# Reading an antibody interface with phenolic acid decarboxylase

The starting design is an antibody Fv that rests its third heavy-chain loop, CDR-H3, against the strands of bacterial phenolic acid decarboxylase, while neighbouring parts of the antibody meet the target's loops. All structures and binding outcomes here come from a model, not from measurement.

Target sequence: MKMDCRTLADFLGMHFIYTYDNGWEYELYVKNSHTIDYRIHGGMVAGRWVKNQEVDLVQLIEGVFKITWTEPTGTDVALDFMPCEKRVHGMIFFPKLGT

Starting design: VH: EVQLVQSGAEVKKPGESLKISCKGSGYNFTDYWMGWVRQMPGKGLEWMGIIFPDDSDTRYSPSFQGQVTISADKSISTAYLQWSSLKASDTAMYYCARLFHTPGLLEFFAYWGQGTLVTVSS VL: QSVLTQPPSVSGAPGQRVTISCTGSSSNSGISNNFHWYQQLPGTAPKLLIYGVSRRASGVPDRFSGSKSGTSASLAITGLQSEDEADYYCQSDDYSRDRLVFGGGTKLTVL

The predicted pose of the binder on its target:
């Protein structure tokens, strides 16, 4: 049976593993319509879960979903998921850093 | 304004213990990893380890695993670097530095303490 | 040998442009595509200069810029000034060893 990946109901509860350009493997769980859990499998903080991250989640069109959130550290993250195409695209906006 | 203020310089003898401190202010101390970086006289920078003060999750560089203890007391926004038995080769400048970590791509030290000079000699 | 190789020193006259390179070792394919730069003035703590290859930290003049080509990162300083005389460190991650790595440092002398 092929996985249905077109509606919000299909998207909730999905578990993604994806790799950034740097080779780090990311794991993201769509826990519910307002919350994700995620972890990375590389770097100095490898293996650590960030649980219950509050997000804004919206279906943009059939099969395309946007998740956005602000890290406690001020970084804004926006990810677009296309599960049927096995694609993720994202933007990250950094806070003002340094003195 | 983010500030990391370290304890003062130390002069010690081999075999003595030492615990130096780094107090963070101007931000939520438990939201950020704090790191320690060594700079031996005339040498470059070496990261030693990091700690997440909220739950004391601590990660060491392999070169420093078992050599030092990193800890934090979140109730006073302070991180610590500790030796049980100092060696002359521990003579160096020690910096605390707040790690910026983004789930996307980046790990680097955005804010640094002023440094604590530790001199270990007979 | 350092995982990230920088020239030990560079020099330039006031007003000139200098570049400092930062190259991952050919024996280490796990080096991140992100590079960061720190300036350490004599007798002071390091200061974040550039992060994420090309982003300037707060208060850093636009005559400082970062770039990347292939497996190498570069810090460029234009309009060189006497206060730029410092040690400069690049930094990245070694994903094969799950650790942060610094370059060996470059001493910039303003002639």
């Amino acid at each position: 049976m092929k996985m249905d990946c077109r509606t919000l109901a299909d998207f909730l509860g999905m578990h993604f593993i994806y790799t950034y350009d740097n080779g780090w493997e990311y794991e993201l769980y769509v826990k519910n319509s307002h919350t994700i859990d995620y972890r990375i499998h590389g770097g100095m903080v490898a293996g650590r879960w960030v649980k219950n991250q509050e997000v804004d989640l919206v279906q943009l069109i059939e099969g395309v979903f946007k998740i956005t959130w602000t890290e406690p550290t001020g970084t804004d993250v926006a990810l677009d998921f296309m599960p049927c195409e096995k694609r993720v695209h994202g933007m990250i906006f950094f806070p003002k850093l340094g003195t | 304004e983010v500030q990391l203020v370290q304890s003062g310089a130390e002069v010690k003898k081999p075999g003595e213990s030492l615990k130096i401190s780094c107090k963070g202010s101007g931000y939520n101390f438990t939201d950020y990893w704090m790191g320690w970086v060594r700079q031996m006289p005339g040498k470059g920078l070496e990261w030693m380890g990091i700690i997440f003060p909220d739950d004391s999750d601590t990660r060491y560089s392999p070169s420093f695993q078992g050599q030092v203890t990193i800890s934090a007391d979140k109730s006073i926004s302070t991180a610590y670097l500790q030796w049980s038995s100092l060696k002359a080769s521990d003579t160096a400048m020690y910096y605390c530095a707040r790690l910026f970590h983004t789930p996307g791509l980046l790990e680097f030290f955005a804010y640094w303490g002023q440094g604590t000079l530790v001199t270990v000699s007979s | 040998q350092s995982v990230l190789t920088q020239p030990p020193s560079v020099s330039g006259a006031p007003g000139q442009r200098v570049t400092i390179s930062c190259t991952g070792s050919s024996s280490n394919s796990g080096i991140s595509n992100n590079f960061h730069w720190y300036q350490q003035l004599p007798g002071t703590a390091p200061k974040l200069l550039i992060y994420g290859v090309s982003r300037r930290a707060s208060g850093v003049p636009d005559r400082f810029s970062g770039s990347k080509s292939g497996t190498s990162a570069s810090l460029a300083i234009t309009g060189l000034q006497s206060e730029d005389e410092a040690d400069y460190y690049c930094q990245s991650d070694d994903y094969s060893r799950d650790r942060l790595v610094f370059g060996g440092g470059t001493k910039l002398t303003v002639l």

Binder residues are marked HC (heavy chain) or LC (light chain), and unmarked residues are the target's. Numbering runs sequentially along each chain rather than following an antibody scheme.

CDR-H3 reaches Tyr26, Tyr38 and Glu71 on the strands and lies against the loop from Phe94 onward. HC Asp55 and HC Asp57 form salt bridges with Arg48, and both chains gather around Met44.

## 1. HC Asp57Pro and HC Leu105Tyr

HC Asp57 pairs with Arg48, and HC Leu105 rests on Tyr20. With proline and tyrosine in their places, does the antibody bind more or less avidly?

Less avidly, the prediction suggests. The proline only grazes Arg48, while the tyrosine touches Tyr20, Ile92 and Phe94. HC Pro103 also loses its backbone hydrogen bond to Tyr26. The lost polar contacts may outweigh the added packing, but neither edit can be blamed alone.

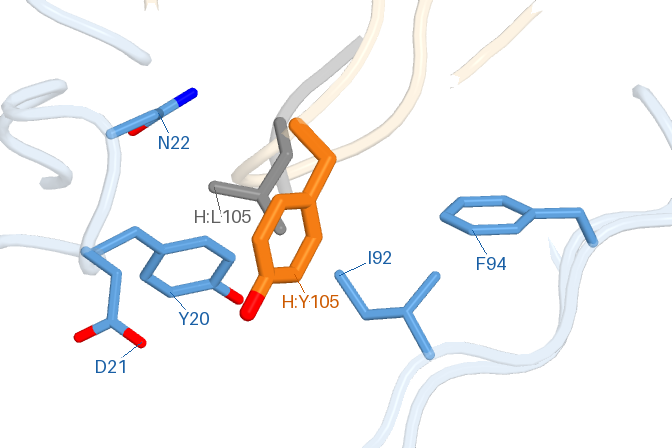
HC Leu105Tyr, with the old side chain gray, the new one orange, and target residues including Tyr20, Ile92 and Phe94 blue. These views use one predicted model apiece and draw its polar contacts as dashes; a bond that most other predictions lack is treated as absent in the text.

## 2. HC Asp57Gln

Here a longer, neutral amide replaces the aspartate that bridges to Arg48. How does this mutant fare against the starting design?

It is predicted to fare worse. Losing the charge is a plausible cause, but the mutant yields no reliable model of the complex, so its contacts cannot confirm this.

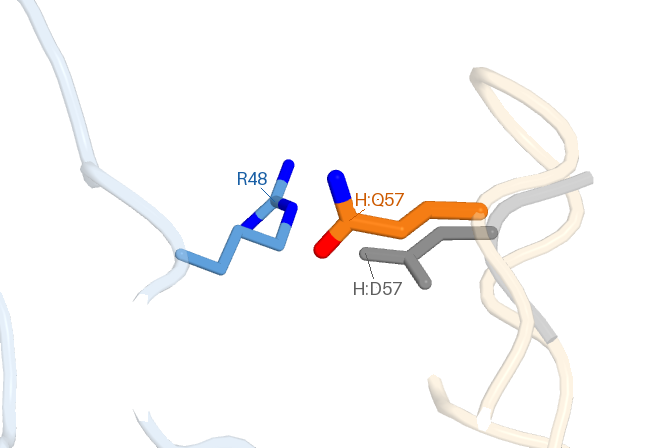
HC Asp57Gln with target Arg48.

## 3. LC Ser96Tyr and LC Asp98Ser

In CDR-L3, LC Ser96 has no lasting target contact, and LC Asp98 hydrogen-bonds to the Gly43 backbone. Would you expect these edits to loosen the antibody's hold?

No, the modelled hold tightens, and both edits are carried forward. The tyrosine merely brushes Gly23, and the serine keeps the Gly43 bond. Elsewhere, CDR-H3 gains packing against Thr75 and Val77, while some other contacts lapse. These shifts do not clearly explain the gain or show which edit supplies it.

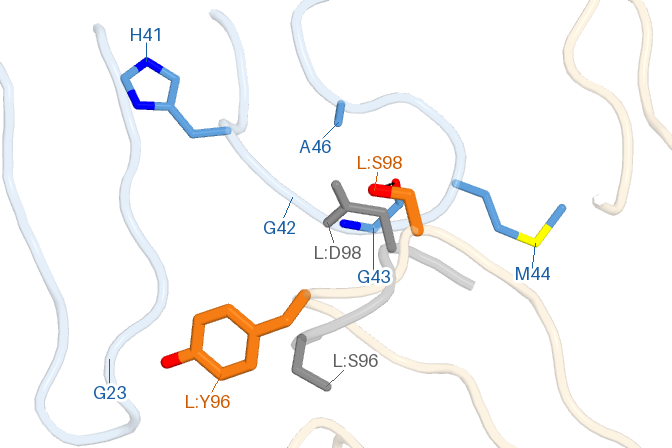
LC Ser96Tyr and LC Asp98Ser with target Gly23, Gly43 and Met44.

## 4. HC Phe100Leu and HC Tyr111Ser

In the best design so far, HC Phe100 lies against Pro95 and Leu97, and HC Tyr111 just reaches Gly98. Should replacing both CDR-H3 rings be considered a downgrade?

Yes, a predicted downgrade. The leucine touches Thr73 and Leu97 but misses Pro95, and the serine makes no persistent contact. The smaller pair probably covers this target loop less well, though their effects cannot be separated.

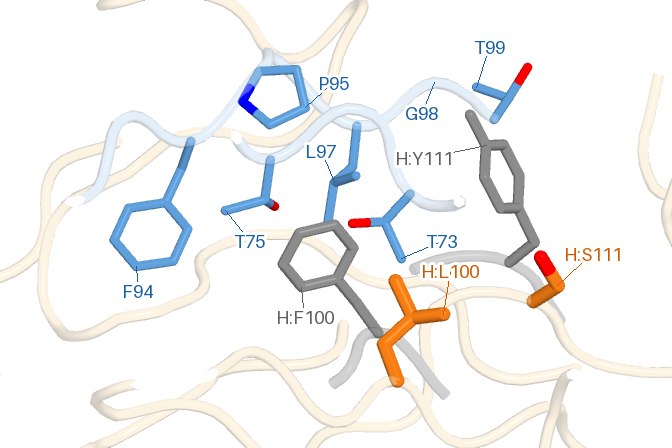
HC Phe100Leu and HC Tyr111Ser with target Thr73, Pro95, Leu97 and Gly98.

## 5. HC Phe108His

HC Phe108, in CDR-H3, presses against Leu97. What happens to binding when it becomes histidine?

Binding is expected to deteriorate. Histidine scarcely reaches Leu97, and its smaller, more polar ring is probably a poorer partner for that hydrophobic side chain.

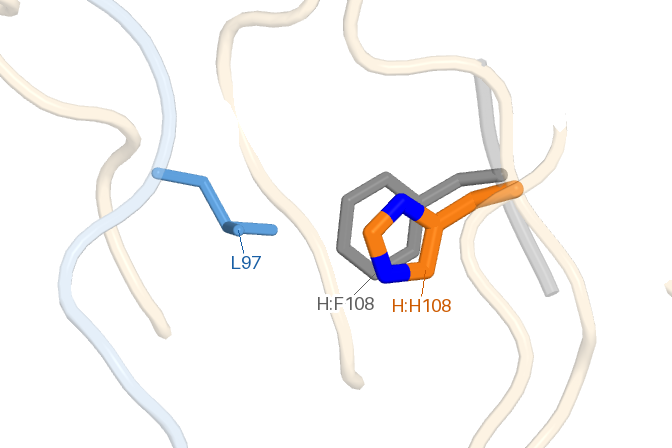
HC Phe108His with target Leu97.

## 6. HC Ile50Leu and HC Arg59Met

In CDR-H2, HC Ile50 touches Met44, while HC Arg59 rests on Val45 and hydrogen-bonds to the Ala46 backbone. Are these edits harmful or helpful to the complex?

Very harmful, by prediction. Both new side chains touch Met44, and the methionine retains Val45, but the Ala46 bond disappears. CDR-H3 also loses packing against Glu71, Thr75 and Val77. Hydrophobic contact may be a poor substitute for arginine's hydrogen bond, although the leucine's different branching could also contribute.

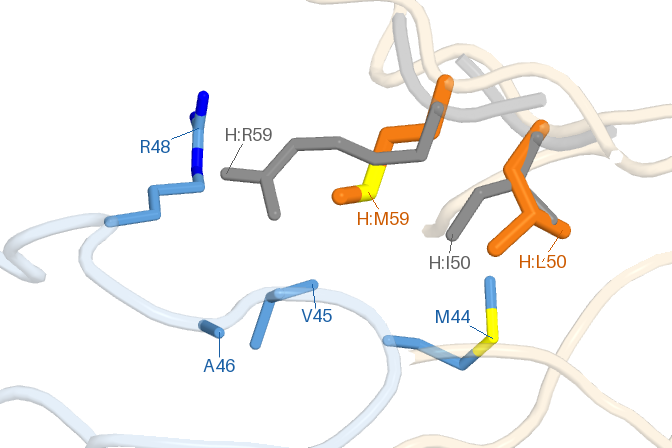
HC Ile50Leu and HC Arg59Met with target Met44, Val45, Ala46 and Arg48.

## 7. HC Pro103Phe

HC Pro103 touches Tyr38, Glu71 and Val77, and its backbone bonds to Tyr26. With phenylalanine here, does the antibody bind more or less avidly?

More avidly, according to the model, and the edit is kept. The new residue packs among Tyr26, Tyr38, Trp69, Val77, Leu79 and Ile92, while its backbone bonds to both Tyr26 and Glu71. The large ring appears to fill an aromatic and aliphatic pocket on the strands that proline only partly occupies.

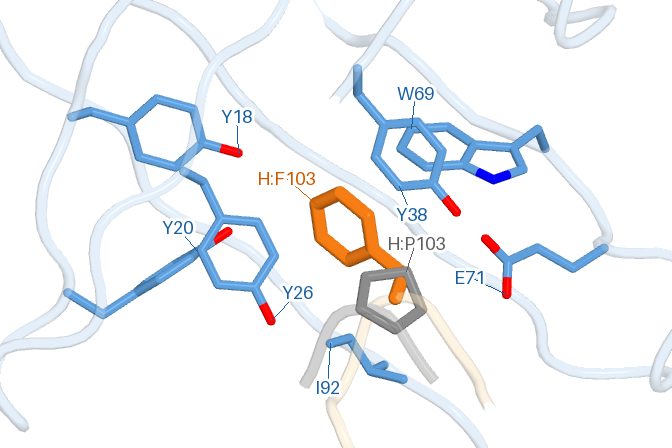
HC Pro103Phe with target Tyr26, Tyr38, Trp69, Glu71 and Ile92.

## 8. HC Phe52Asn and HC Glu107Asp

HC Phe52, in CDR-H2, lies against Arg48. HC Glu107, in CDR-H3, touches Met44 and hydrogen-bonds to its backbone. How does the double mutant compare with the best design so far?

It fares worse in the computation. Both new residues still touch their partners, but the aspartate lacks the Met44 bond, probably because it is one carbon shorter. Removing the aromatic face beside Arg48 may also cost something.

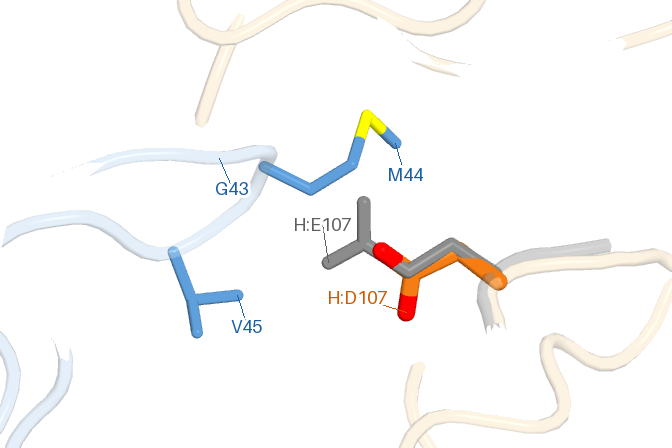
HC Glu107Asp with target Gly43, Met44 and Val45.

## 9. HC Leu105His

HC Leu105 now sits against Trp24 and Ile40. Would you expect histidine to loosen the hold?

Yes, the predicted hold loosens. Histidine keeps Trp24 but loses Ile40, which suggests that a flat, polar ring fits this hydrophobic patch less well than leucine does.

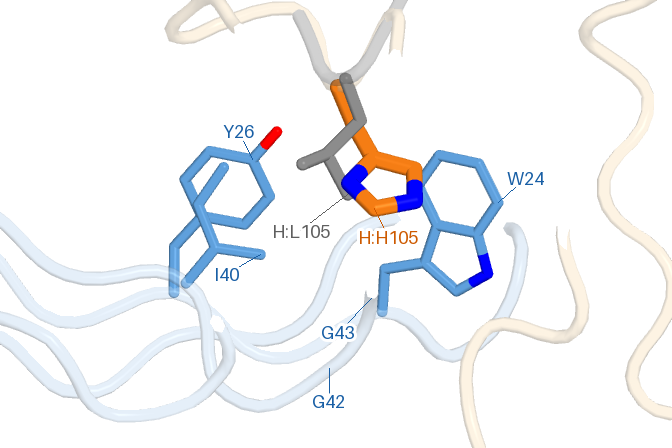
HC Leu105His with target Trp24, Tyr26 and Ile40.

## 10. HC Gly104Glu

HC Gly104 makes only glancing contact with Trp24, Tyr26, Ile92 and Phe94. Is glutamate here a downgrade from the best design so far?

Yes, it is computed to be one. The glutamate packs against Ile92, while LC Tyr51 loses a hydrogen bond to the Leu97 backbone. Placing a charge among largely nonpolar side chains probably costs more than the packing returns.

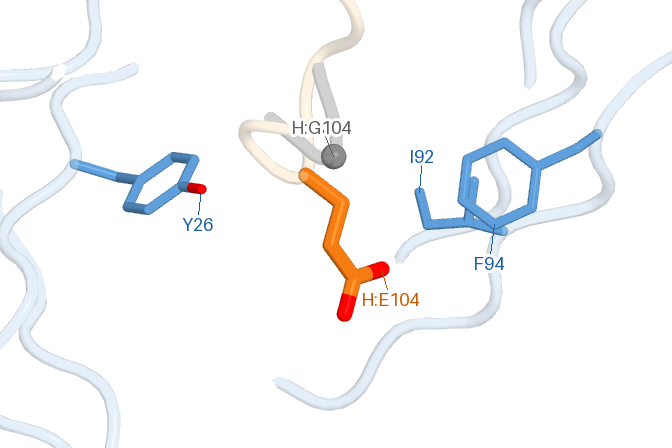
HC Gly104Glu with target Tyr26, Ile92 and Phe94.

## 11. HC Glu107Leu

HC Glu107 meets Met44 through both packing and a hydrogen bond to its backbone. What happens to binding with leucine in its place?

Predicted binding deteriorates sharply. Leucine still touches Met44, but its side chain cannot form the bond. Nearby, HC Phe103 loses its bond to Glu71 and HC Leu105 leaves Ile40. The glutamate may therefore be an anchor that positions CDR-H3.

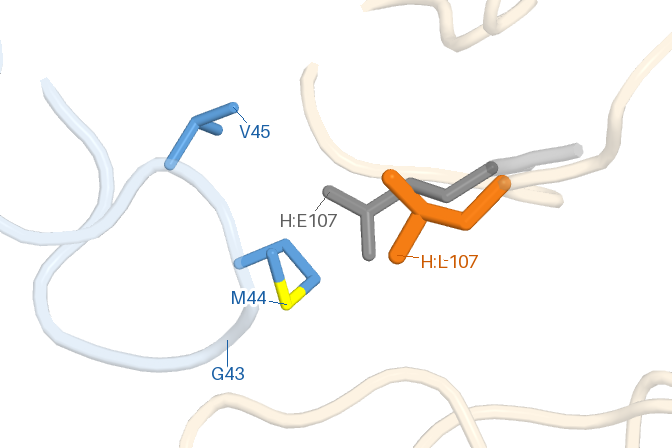
HC Glu107Leu with target Gly43, Met44 and Val45.

## 12. HC Asp57Gly

HC Asp57 still forms its salt bridge with Arg48. Is glycine here harmful or helpful?

Harmful, the model indicates. Glycine hardly contacts Arg48. The mutants carrying proline, glutamine and glycine here all rank lower, which points to the negative charge as the useful feature.

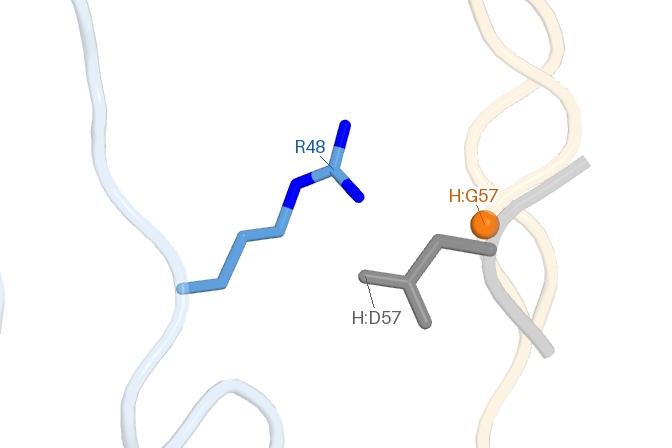
HC Asp57Gly with target Arg48.

## 13. HC Glu107His and LC Tyr95Asn

HC Glu107 bonds to the Met44 backbone. LC Tyr95, in CDR-L3, lies against Trp24 and Gly42 and bonds to the backbones of Glu25, Gly42 and Gly43. After both edits, is binding more or less avid?

Far less avid, as modelled. The histidine touches Trp24 and Met44 without the backbone bond. The asparagine touches and hydrogen-bonds to Trp24 but makes none of tyrosine's backbone bonds. Both edits remove links to the same target loop, which may explain the size of the drop.

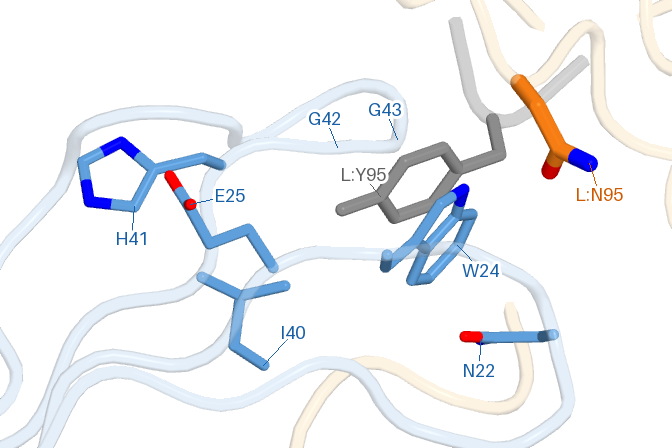
LC Tyr95Asn with target Trp24, Glu25, Gly42 and Gly43.

## 14. HC Thr102Asp

HC Thr102, in CDR-H3, rests against Thr73 and Thr75. How does the aspartate mutant fare against the best design so far?

It is predicted to fare better, and the edit is carried forward. Aspartate keeps both contacts and adds hydrogen bonds to both threonines. It also lies against the like-charged Glu71, to which HC Phe103 loses its backbone bond. The new bonds apparently outweigh those costs.

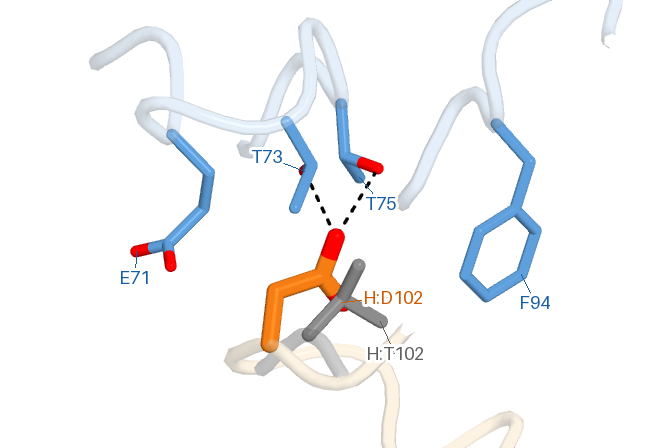
HC Thr102Asp with target Glu71, Thr73 and Thr75.

## 15. HC Asp102Asn

HC Asp102 bonds to Thr73 and Thr75 while sitting close to the acidic Glu71. Would you expect its neutral counterpart, asparagine, to loosen the hold?

Yes, the computed hold loosens greatly. Asparagine keeps the Thr75 bond and touches Phe94, but loses Thr73 and Glu71. A carboxylate, with both oxygens able to accept hydrogen bonds, probably suits the paired threonines better than an amide does, despite the nearby charge.

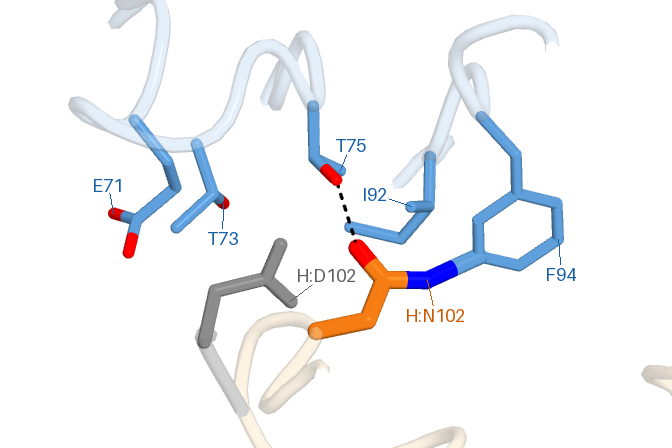
HC Asp102Asn with target Glu71, Thr73, Thr75 and Phe94.

## 16. LC Tyr51Leu

The framework residue LC Tyr51 touches Leu97 and hydrogen-bonds to the backbones of Pro95 and Leu97. Should leucine here count as a downgrade?

Yes, the prediction marks it down. Leucine makes no stable target contact, and HC Phe100 loses its packing against Phe94, Pro95 and Leu97. The tyrosine may hold this target loop where the heavy chain can meet it.

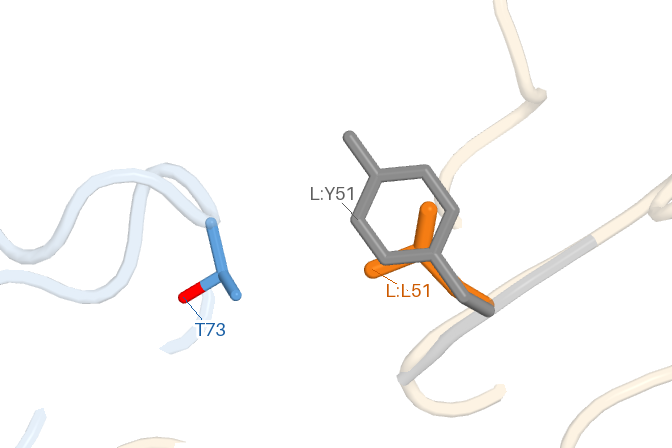
LC Tyr51Leu with target Thr73, the old binder overlaid on the new pose.

## The best design and what the target wants

The best design overall is mutant 14, which combines HC Thr102Asp, HC Pro103Phe, LC Ser96Tyr and LC Asp98Ser. It ranks far above the start in predicted binding, and its interface is modelled with confidence.

Final design: VH: EVQLVQSGAEVKKPGESLKISCKGSGYNFTDYWMGWVRQMPGKGLEWMGIIFPDDSDTRYSPSFQGQVTISADKSISTAYLQWSSLKASDTAMYYCARLFHDFGLLEFFAYWGQGTLVTVSS VL: QSVLTQPPSVSGAPGQRVTISCTGSSSNSGISNNFHWYQQLPGTAPKLLIYGVSRRASGVPDRFSGSKSGTSASLAITGLQSEDEADYYCQSDDYYRSRLVFGGGTKLTVL

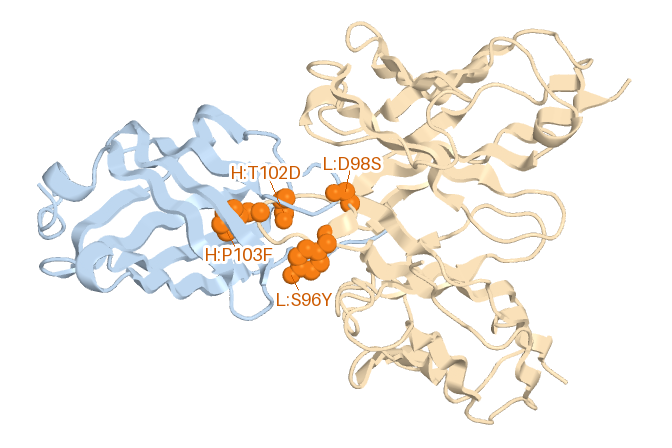
The whole final complex, with the target pale blue, the binder pale orange and the side chains that differ from the start as orange spheres.

On the target's strands, the predictions favor a large aromatic side chain at HC 103 to fill the pocket around Tyr26, Trp69 and Ile92, with aspartate at HC 102 bonding to Thr73 and Thr75. Beside these, they favor keeping HC Gly104 and the hydrophobic HC Leu105.

Along the loop from Gly42 to Arg48, they favor a negative charge at HC 57 and residues that hydrogen-bond to the target's backbone. The case is clearest for HC Glu107, since HC Arg59 and LC Tyr95 change only alongside other edits. LC Tyr96 and LC Ser98 are likewise supported only as a pair. Around Leu97, the preference is for aromatic rings at HC Phe108, LC Tyr51 and, less certainly, HC Phe100.

The predictions argue against putting polar or charged groups on the hydrophobic patches, trading hydrogen bonds to the target's backbone for packing alone, and neutralizing the acids at HC 57, HC 102 or HC 107.